Q: A tryptophan on a loop marks this otherwise mostly helical site on a MarR family transcriptional regulator from Actinomycetes. The starting design is a 79-residue minibinder with four helices.

Target: MRASRAFSAIIAASVAEAGDAVSPPQLRALVLIATWPEVNAVTIASALGLHPSSATRLCDRLVESGLVERAESPSDRRRVVLTLTDDGVALVGSVMGHRRAALVDILGRMSASDVEMLTAALTAFTDAAEEPHEGVSVAPW

Starting binder: SKLIKLLIFLSIIQEALSGGGDLEALKKDFKILAKATKNKEAKKIFEEIIKELETSDDDEKVKFRAFAALNFAFEEENQ

Predicted complex (target, then binder):
Amino acid sequence: MRASRAFSAIIAASVAEAGDAVSPPQLRALVLIATWPEVNAVTIASALGLHPSSATRLCDRLVESGLVERAESPSDRRRVVLTLTDDGVALVGSVMGHRRAALVDILGRMSASDVEMLTAALTAFTDAAEEPHEGVSVAPW
Amino acid sequence: SKLIKLLIFLSIIQEALSGGGDLEALKKDFKILAKATKNKEAKKIFEEIIKELETSDDDEKVKFRAFAALNFAFEEENQ
């Protein structure tokens, strides 16, 4: 789909823009930590397909840079998890904000009627996908 | 999978169109994504987001996590 390739280009641009502050693997780890409440180095290794020692070094670098901190797990105070610092939240928010702004700019070049049709189509699609039907799902594609 | 990548992209478009303000649409999107994904890590992320969308008293925090989850999942499908 050509539209998803346009968004992939927006993502690549935002990664390149952040590249002076963090590497691409570091940015992926930061975004993962932003999405998940109980992340540690094992979680990072698994989710990013990294060797455990590489995940540990990546996490140590993010802590050293002031973007991530170690904290007690809310569910088990003896366990240590990773959370974003205020600087980490700001960096992730900037990257995601840049992606959203680029997408909004594209949407703003469309006519109002085309944007309304897109919105209606998305709503219709999600409504249809949520409709219950038993034993018929072929979703494994 | 092309289907899951499309679903994630449509969710990202919908979020951009709404300015991030439609929590009910986000819930629907994440329920669909959690059922459709074959990525075990992504599935856990989506299920945690659904739980937070149902229980959170901080809409801006959960919207931040939701959008981060969509971005992370989209990049995973590009691997």
């Amino acid at each position: 789909m050509r539209a998803s390739r346009a968004f992939s280009a927006i993502i690549a641009a935002s990664v390149a823009e952040a590249g002076d502050a963090v590497s691409p693997p570091q940015l992926r780890a930061l975004v993962l930590i932003a999405t998940w409440p109980e992340v540690n180095a094992v979680t990072i290794a698994s989710a990013l397909g990294l060797h455990p020692s590489s995940a540990t070094r990546l996490c140590d670098r993010l802590v050293e840079s002031g973007l991530v901190e170690r904290a007690e797990s809310p569910s088990d105070r003896r366990r240590v998890v990773l959370t974003l610092t205020d600087d980490g939240v700001a960096l992730v928010g900037s990257v995601m904000g840049h992606r959203r702004a680029a997408l909004v700019d594209i949407l703003g070049r469309m006519s109002a009627s085309d944007v309304e049709m897109l919105t209606a189509a998305l709503t219709a699609f999600t409504d249809a996908a949520e409709e219950p039907h038993e034993g018929v799902s072929v979703a494994p594609w | 999978s092309k289907l899951i990548k499309l679903l994630i992209f449509l969710s990202i478009i919908q979020e951009a169109l709404s300015g991030g303000g439609d929590l009910e649409a986000l819930k629907k999107d994440f329920k669909i994504l959690a059922k459709a994904t074959k990525n075990k890590e992504a599935k856990k992320i989506f299920e945690e987001i659904i739980k937070e969308l149902e229980t959170s008293d901080d809409d801006e925090k959960v919207k931040f996590r939701a959008f981060a989850a969509l971005n992370f999942a989209f990049e995973e499908e590009n691997q």

How is each mutation to the binder judged?

A: Each round is compared with the working design, the best so far. All structures and effects on binding are computed predictions, not measurements.

Q: Describe the predicted binding consequence of K44->E + F64->W.

A: None. In the binder's third helix, position 44 lies against the target's loop tryptophan, W36, with either charge. In its fourth, the larger W64 keeps the target's V89 and V92, trading M96 for A34 and G93. Both positions seem tolerant, but the starting design stays.

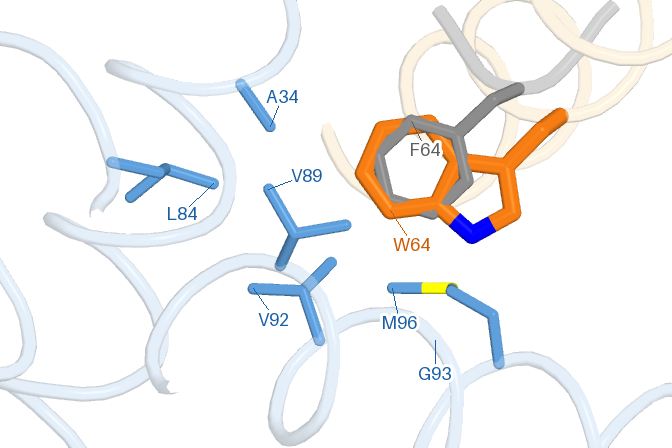
F64->W near the target's A34, V89, V92, G93 and M96, with the old side chain gray, the new one orange and target residues blue. The close-ups each come from a single predicted structure, whose polar contacts are dashed; only those that persist from model to model count as bonds in the text.

Q: What happens to binding with I49->V + A69->L + F74->N?

A: It likely drops sharply, and the binder has no reliable predicted placement. Beforehand, I49 grazes the target's T35, A69 rests on it, and F74 covers the target's S4, F7, S8 and I11. Leucine may crowd T35, or polar asparagine may fail to replace the ring, but the effects cannot be separated.

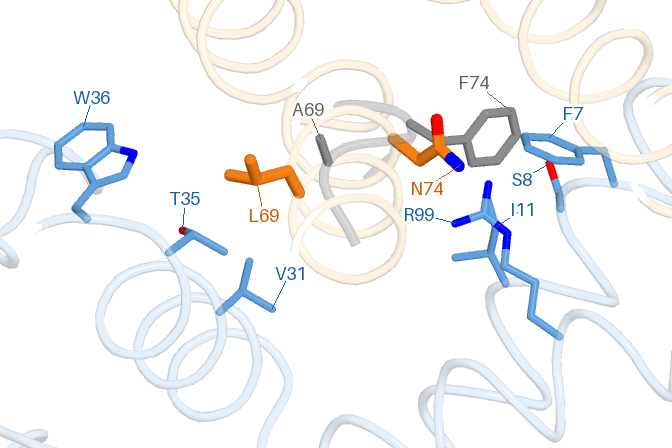
F74->N and A69->L with the target's F7, S8, I11 and T35.

Q: Does L10->F + K28->I + A68->I improve complementarity with the target?

A: No, predicted binding worsens. F10, in the first helix, meets the target's L122 and F125 as leucine does. I28, in the second, loses lysine's salt bridge to the target's D127. I68 adds the target's T35 and V92 to M96, while the binder's F64 and A69 lose V92 and T35, respectively. The missing charge pair is a plausible cost.

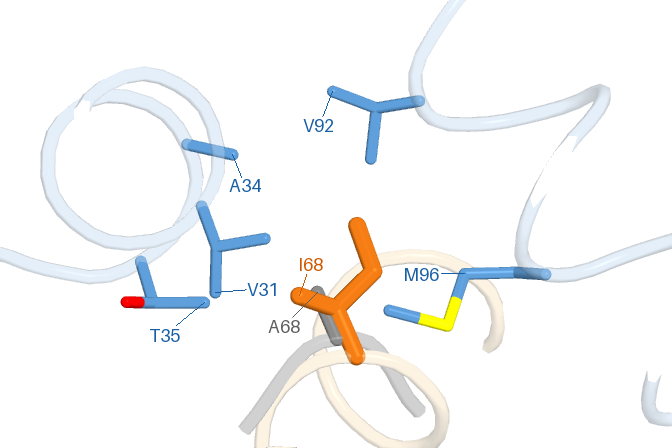
A68->I among the target's T35, V92 and M96.

Q: Explain what E15->I + E41->I + A68->I does to binding.

A: It leaves predicted binding about unchanged, so nothing is kept. I15 gives up the salt bridge to the target's R100. I41 stays on the target's W36 and swaps a hydrogen bond to S46 for contact with A47. I68 reaches the target's T35 as F64 slips off V89 and V92. Gains and losses may cancel.

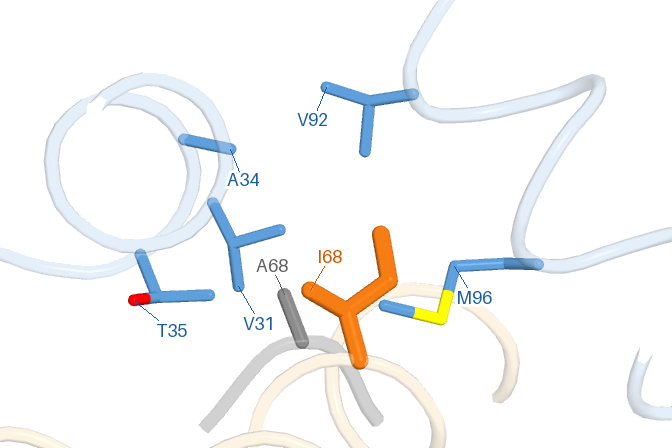
A68->I beside the target's T35, V92 and M96.

Q: What is the predicted effect of L17->I + E41->I + D59->K?

A: Improvement. I17 keeps leucine's hold on the target's L107 and L118. I41 moves from the target's W36 and S46 to T43 and A47, small side chains that may suit a nonpolar neighbor. Position 59 has no lasting target contact either way. E41->I also appears in the previous, neutral round, so it cannot simply take the credit. All three enter the working design.

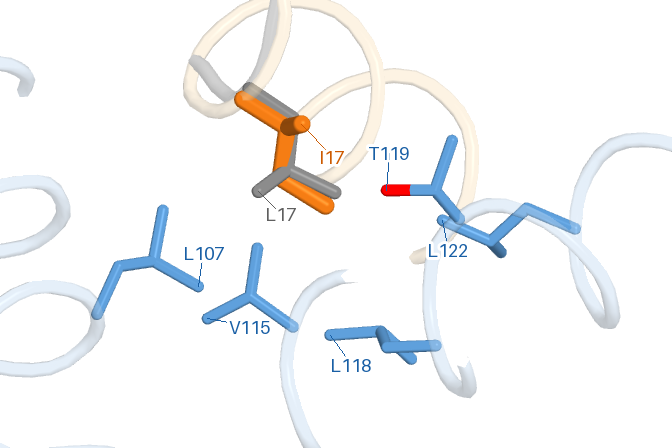
L17->I near the target's L107, V115 and L118.

Q: How does binding respond to L3->F + I17->Y + F72->Q?

A: It likely falls a long way. Position 3 makes no steady contact before or after. Y17 keeps the target's L107 but trades L118 for V115. Q72 keeps the target's L32 and exchanges R28 for V31, while the binder's E75 and E76 lose salt bridges to R28. Both new interface residues bring polar groups to hydrophobic patches, which may be the trouble.

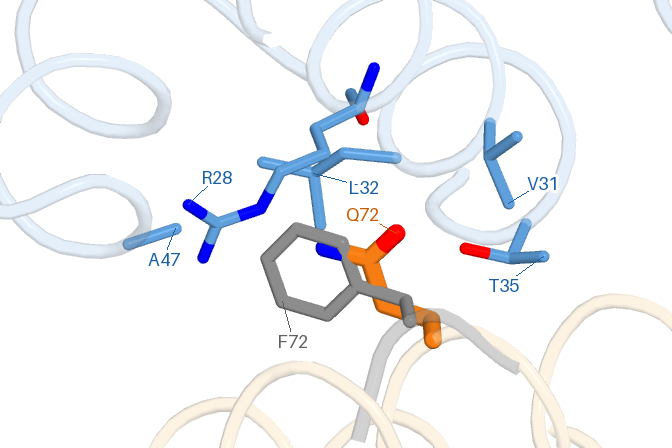
F72->Q beside the target's R28, V31 and L32.

Q: Does E15->N + F74->M give a better fit?

A: No, predicted binding is far worse, and the binder shifts position. N15 loses the salt bridge to the target's R100 and only brushes V115. M74 retains just the target's F7, where phenylalanine also covers S4 and I11. Since round four loses that bridge without evident harm, the missing ring is the stronger suspect.

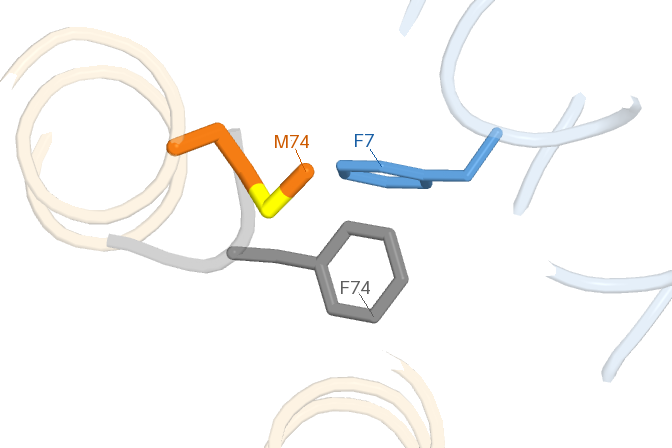
F74->M by the target's F7, with the old binder laid onto the new pose.

Q: Explain how L10->F + Q14->K + G21->K affects binding.

A: It enhances predicted binding, and all three are carried forward. In this design L10 reaches only the target's L122, whereas F10 adds the aromatic F125. K14 lays its long side chain on L122, which glutamine merely skims. Position 21, in a loop, stays free of steady contact. The binder's L3 and L7 also gain the target's F125 and A129, respectively. Fuller packing on that helix may explain the gain, though L10->F fails to rescue round three.

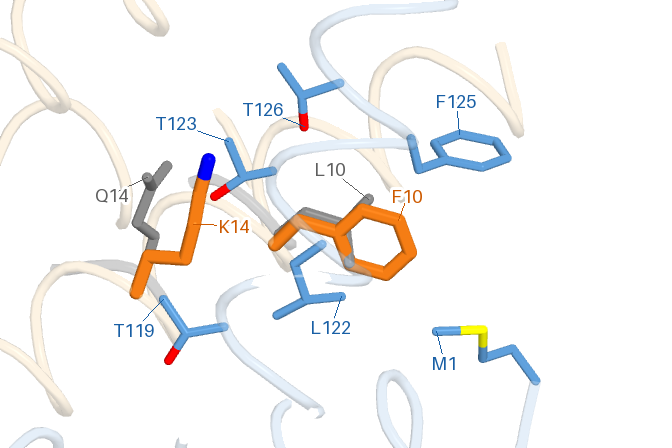
L10->F and Q14->K against the target's L122, T123, F125 and T126.

Q: Give a verdict on the predicted effect of L7->I + F10->Q + K14->Q.

A: Decline, and a large one. L7 spans the target's F125, T126 and A129, but I7 hardly reaches T126. Q10 keeps the target's L122 and trades F125 for T126, while Q14 leaves L122 and just grazes T119. The first helix gives up much of its hydrophobic packing, which probably accounts for the drop.

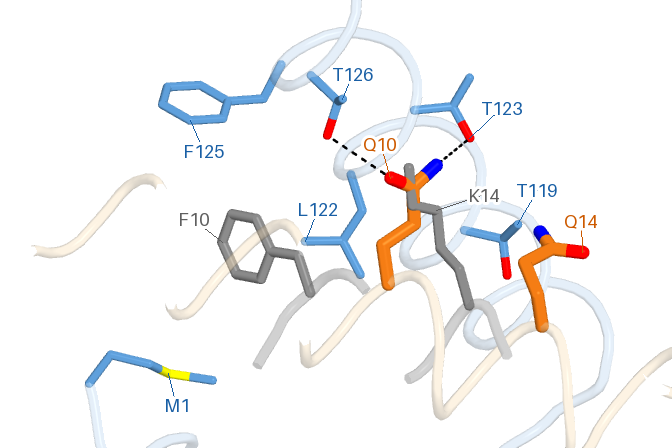
F10->Q and K14->Q with the target's T119, L122, F125 and T126.

Q: What happens to binding with F9->Y + F67->H?

A: It likely goes down steeply. F9 sits on the target's A3, S4 and F7, while Y9 finds no stable contact, perhaps because its hydroxyl fits poorly. H67 keeps phenylalanine's partners, the target's M96 and R100, and adds a hydrogen bond to R100. The contacts point toward position 9, though histidine's greater polarity could contribute.

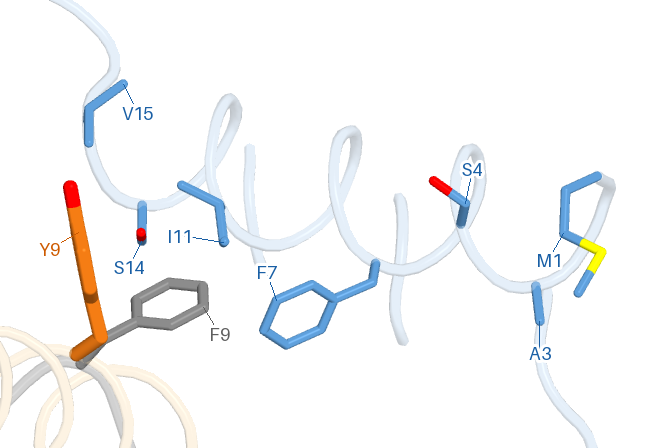
F9->Y near the target's A3, S4 and F7.

Q: Does E15->Q + K44->F improve complementarity?

A: No, predicted binding is about the same, and the working design stands. Q15 replaces the salt bridge to the target's R100 with a backbone hydrogen bond. F44 stays on the target's W36 and adds P37. Lysine, glutamate and phenylalanine all lie against this tryptophan with little apparent difference.

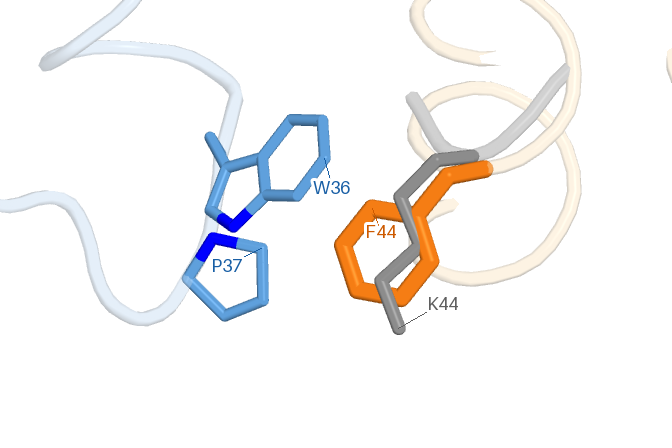
K44->F beside the target's W36 and P37.

Q: Explain what F9->T + Q79->Y does to binding.

A: It impairs predicted binding. The short T9 keeps the target's A3 but loses S4 and F7. At the binder's tail, Y79 settles on the target's R28, which glutamine hardly reaches. That addition apparently cannot make up for the ring at 9.

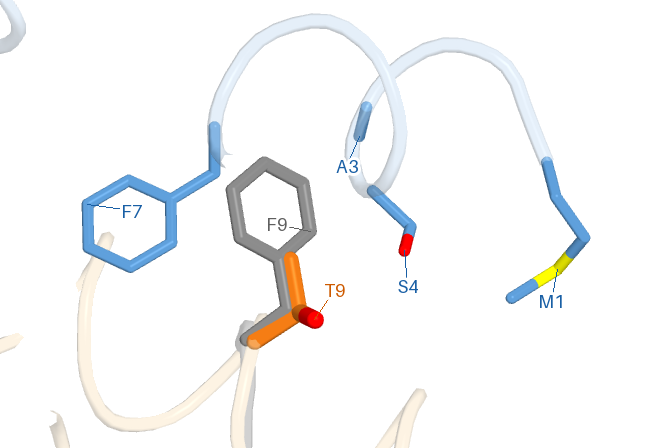
F9->T with the target's A3, S4 and F7.

Q: What is predicted for F9->E + E15->K + K28->H?

A: Decline, by a wide margin. E9 leaves the target's A3, S4 and F7 and only skims S8 and I11. K15 loses steady contact, and its positive charge may be repelled by the target's R100, glutamate's former partner. H28 turns the salt bridge to the target's D127 into a hydrogen bond. Any of these could hurt.

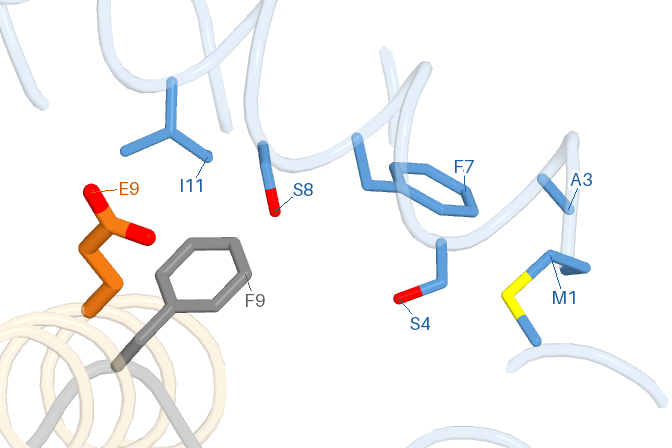
F9->E near the target's A3, S4, F7, S8 and I11.

Q: What becomes of binding with F10->Y + I13->V + A68->E?

A: It likely plunges, with no trustworthy pose predicted. In the working design, F10 and I13 share the target's L122, F10 also meets F125, and A68 lightly touches V31, T35 and M96. An added hydroxyl, a smaller side chain or a charge in tight quarters could each disturb these largely nonpolar surfaces.

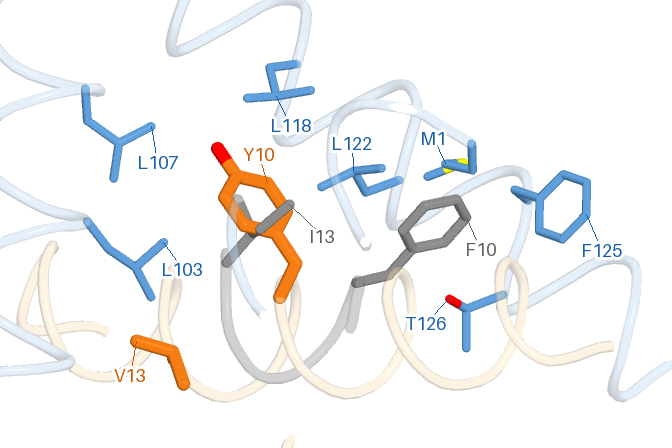
F10->Y and I13->V, laid onto the earlier design's pose, near the target's L103, L122 and F125.

Q: Does F72->Y + E75->Q make the interface more complementary?

A: Yes, predicted binding improves, and both join the working design. Y72 keeps the target's L32 but loses V31. Q75 stays on the target's I11 without the salt bridge to R99. These changes do not explain the gain. A slight resettling might, since the binder's L3, F64 and A68 pick up the target's W141, M96 and A34, respectively, though other contacts are lost.

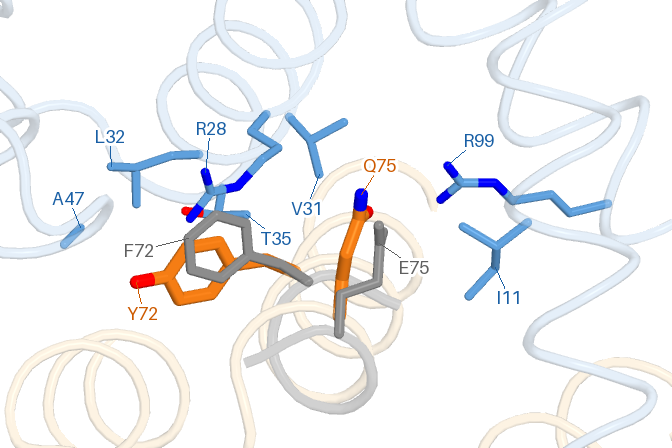
F72->Y and E75->Q with the target's I11, V31, L32 and R99.

Q: Explain the effect of K2->E + R65->L on binding.

A: It severely impairs predicted binding, leaving no dependable pose. Beforehand, K2 rests on the target's W141, while R65 hydrogen bonds to the backbone of the target's T35 and lies against P37. Leucine's side chain cannot make that bond, and glutamate is shorter than lysine and opposite in charge. Either mutation could be responsible.

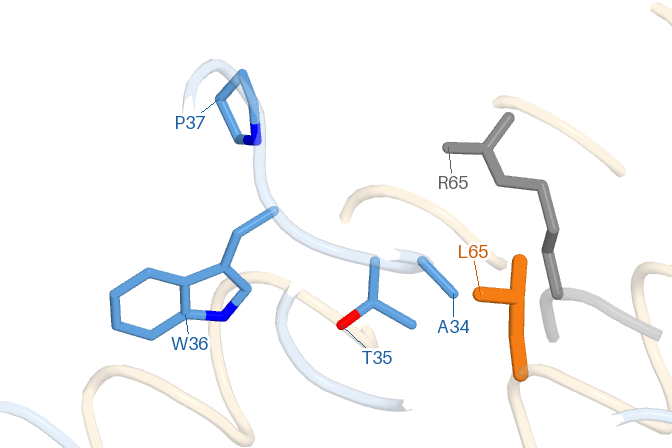
R65->L beside the target's A34, T35, W36 and P37.

Q: Which design comes out best overall?

A: The one from round fifteen, carrying L10->F + Q14->K + L17->I + G21->K + E41->I + D59->K + F72->Y + E75->Q. It is predicted to bind far better than the start, with a confidently modelled interface.

Final binder: SKLIKLLIFFSIIKEAISGGKDLEALKKDFKILAKATKNKIAKKIFEEIIKELETSDDKEKVKFRAFAALNYAFQEENQ

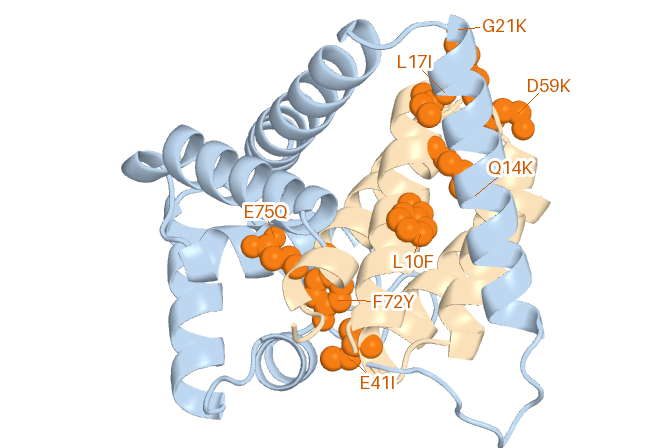
The final complex, with the target pale blue, the binder pale orange and side chains that differ from the start as orange spheres.

Q: What does this target want from a binder?

A: The predictions favor hydrophobic packing from the first and fourth helices, although mutations always come in groups, so each preference is an inference. The binder's L7, F10, I13 and I17 cover the target's surface from L107 to A129, with K14 alongside. Phenylalanines at 9 and 74 flank the target's F7, and every round replacing either fares worse. Aromatic rings at 64 and 67 cover the target's M96, and one at 72 meets L32.

Around that core, the predictions favor keeping the binder's K28 for the target's D127, R65 for the T35 backbone and K2 for W141. Position 44 is permissive, and the salt bridges from 15 and 75 appear dispensable. The mutations to avoid are those that shrink the nonpolar core or put polar groups at 9, 10, 17 or 74, while extra bulk at 68 or 69 shows no predicted benefit.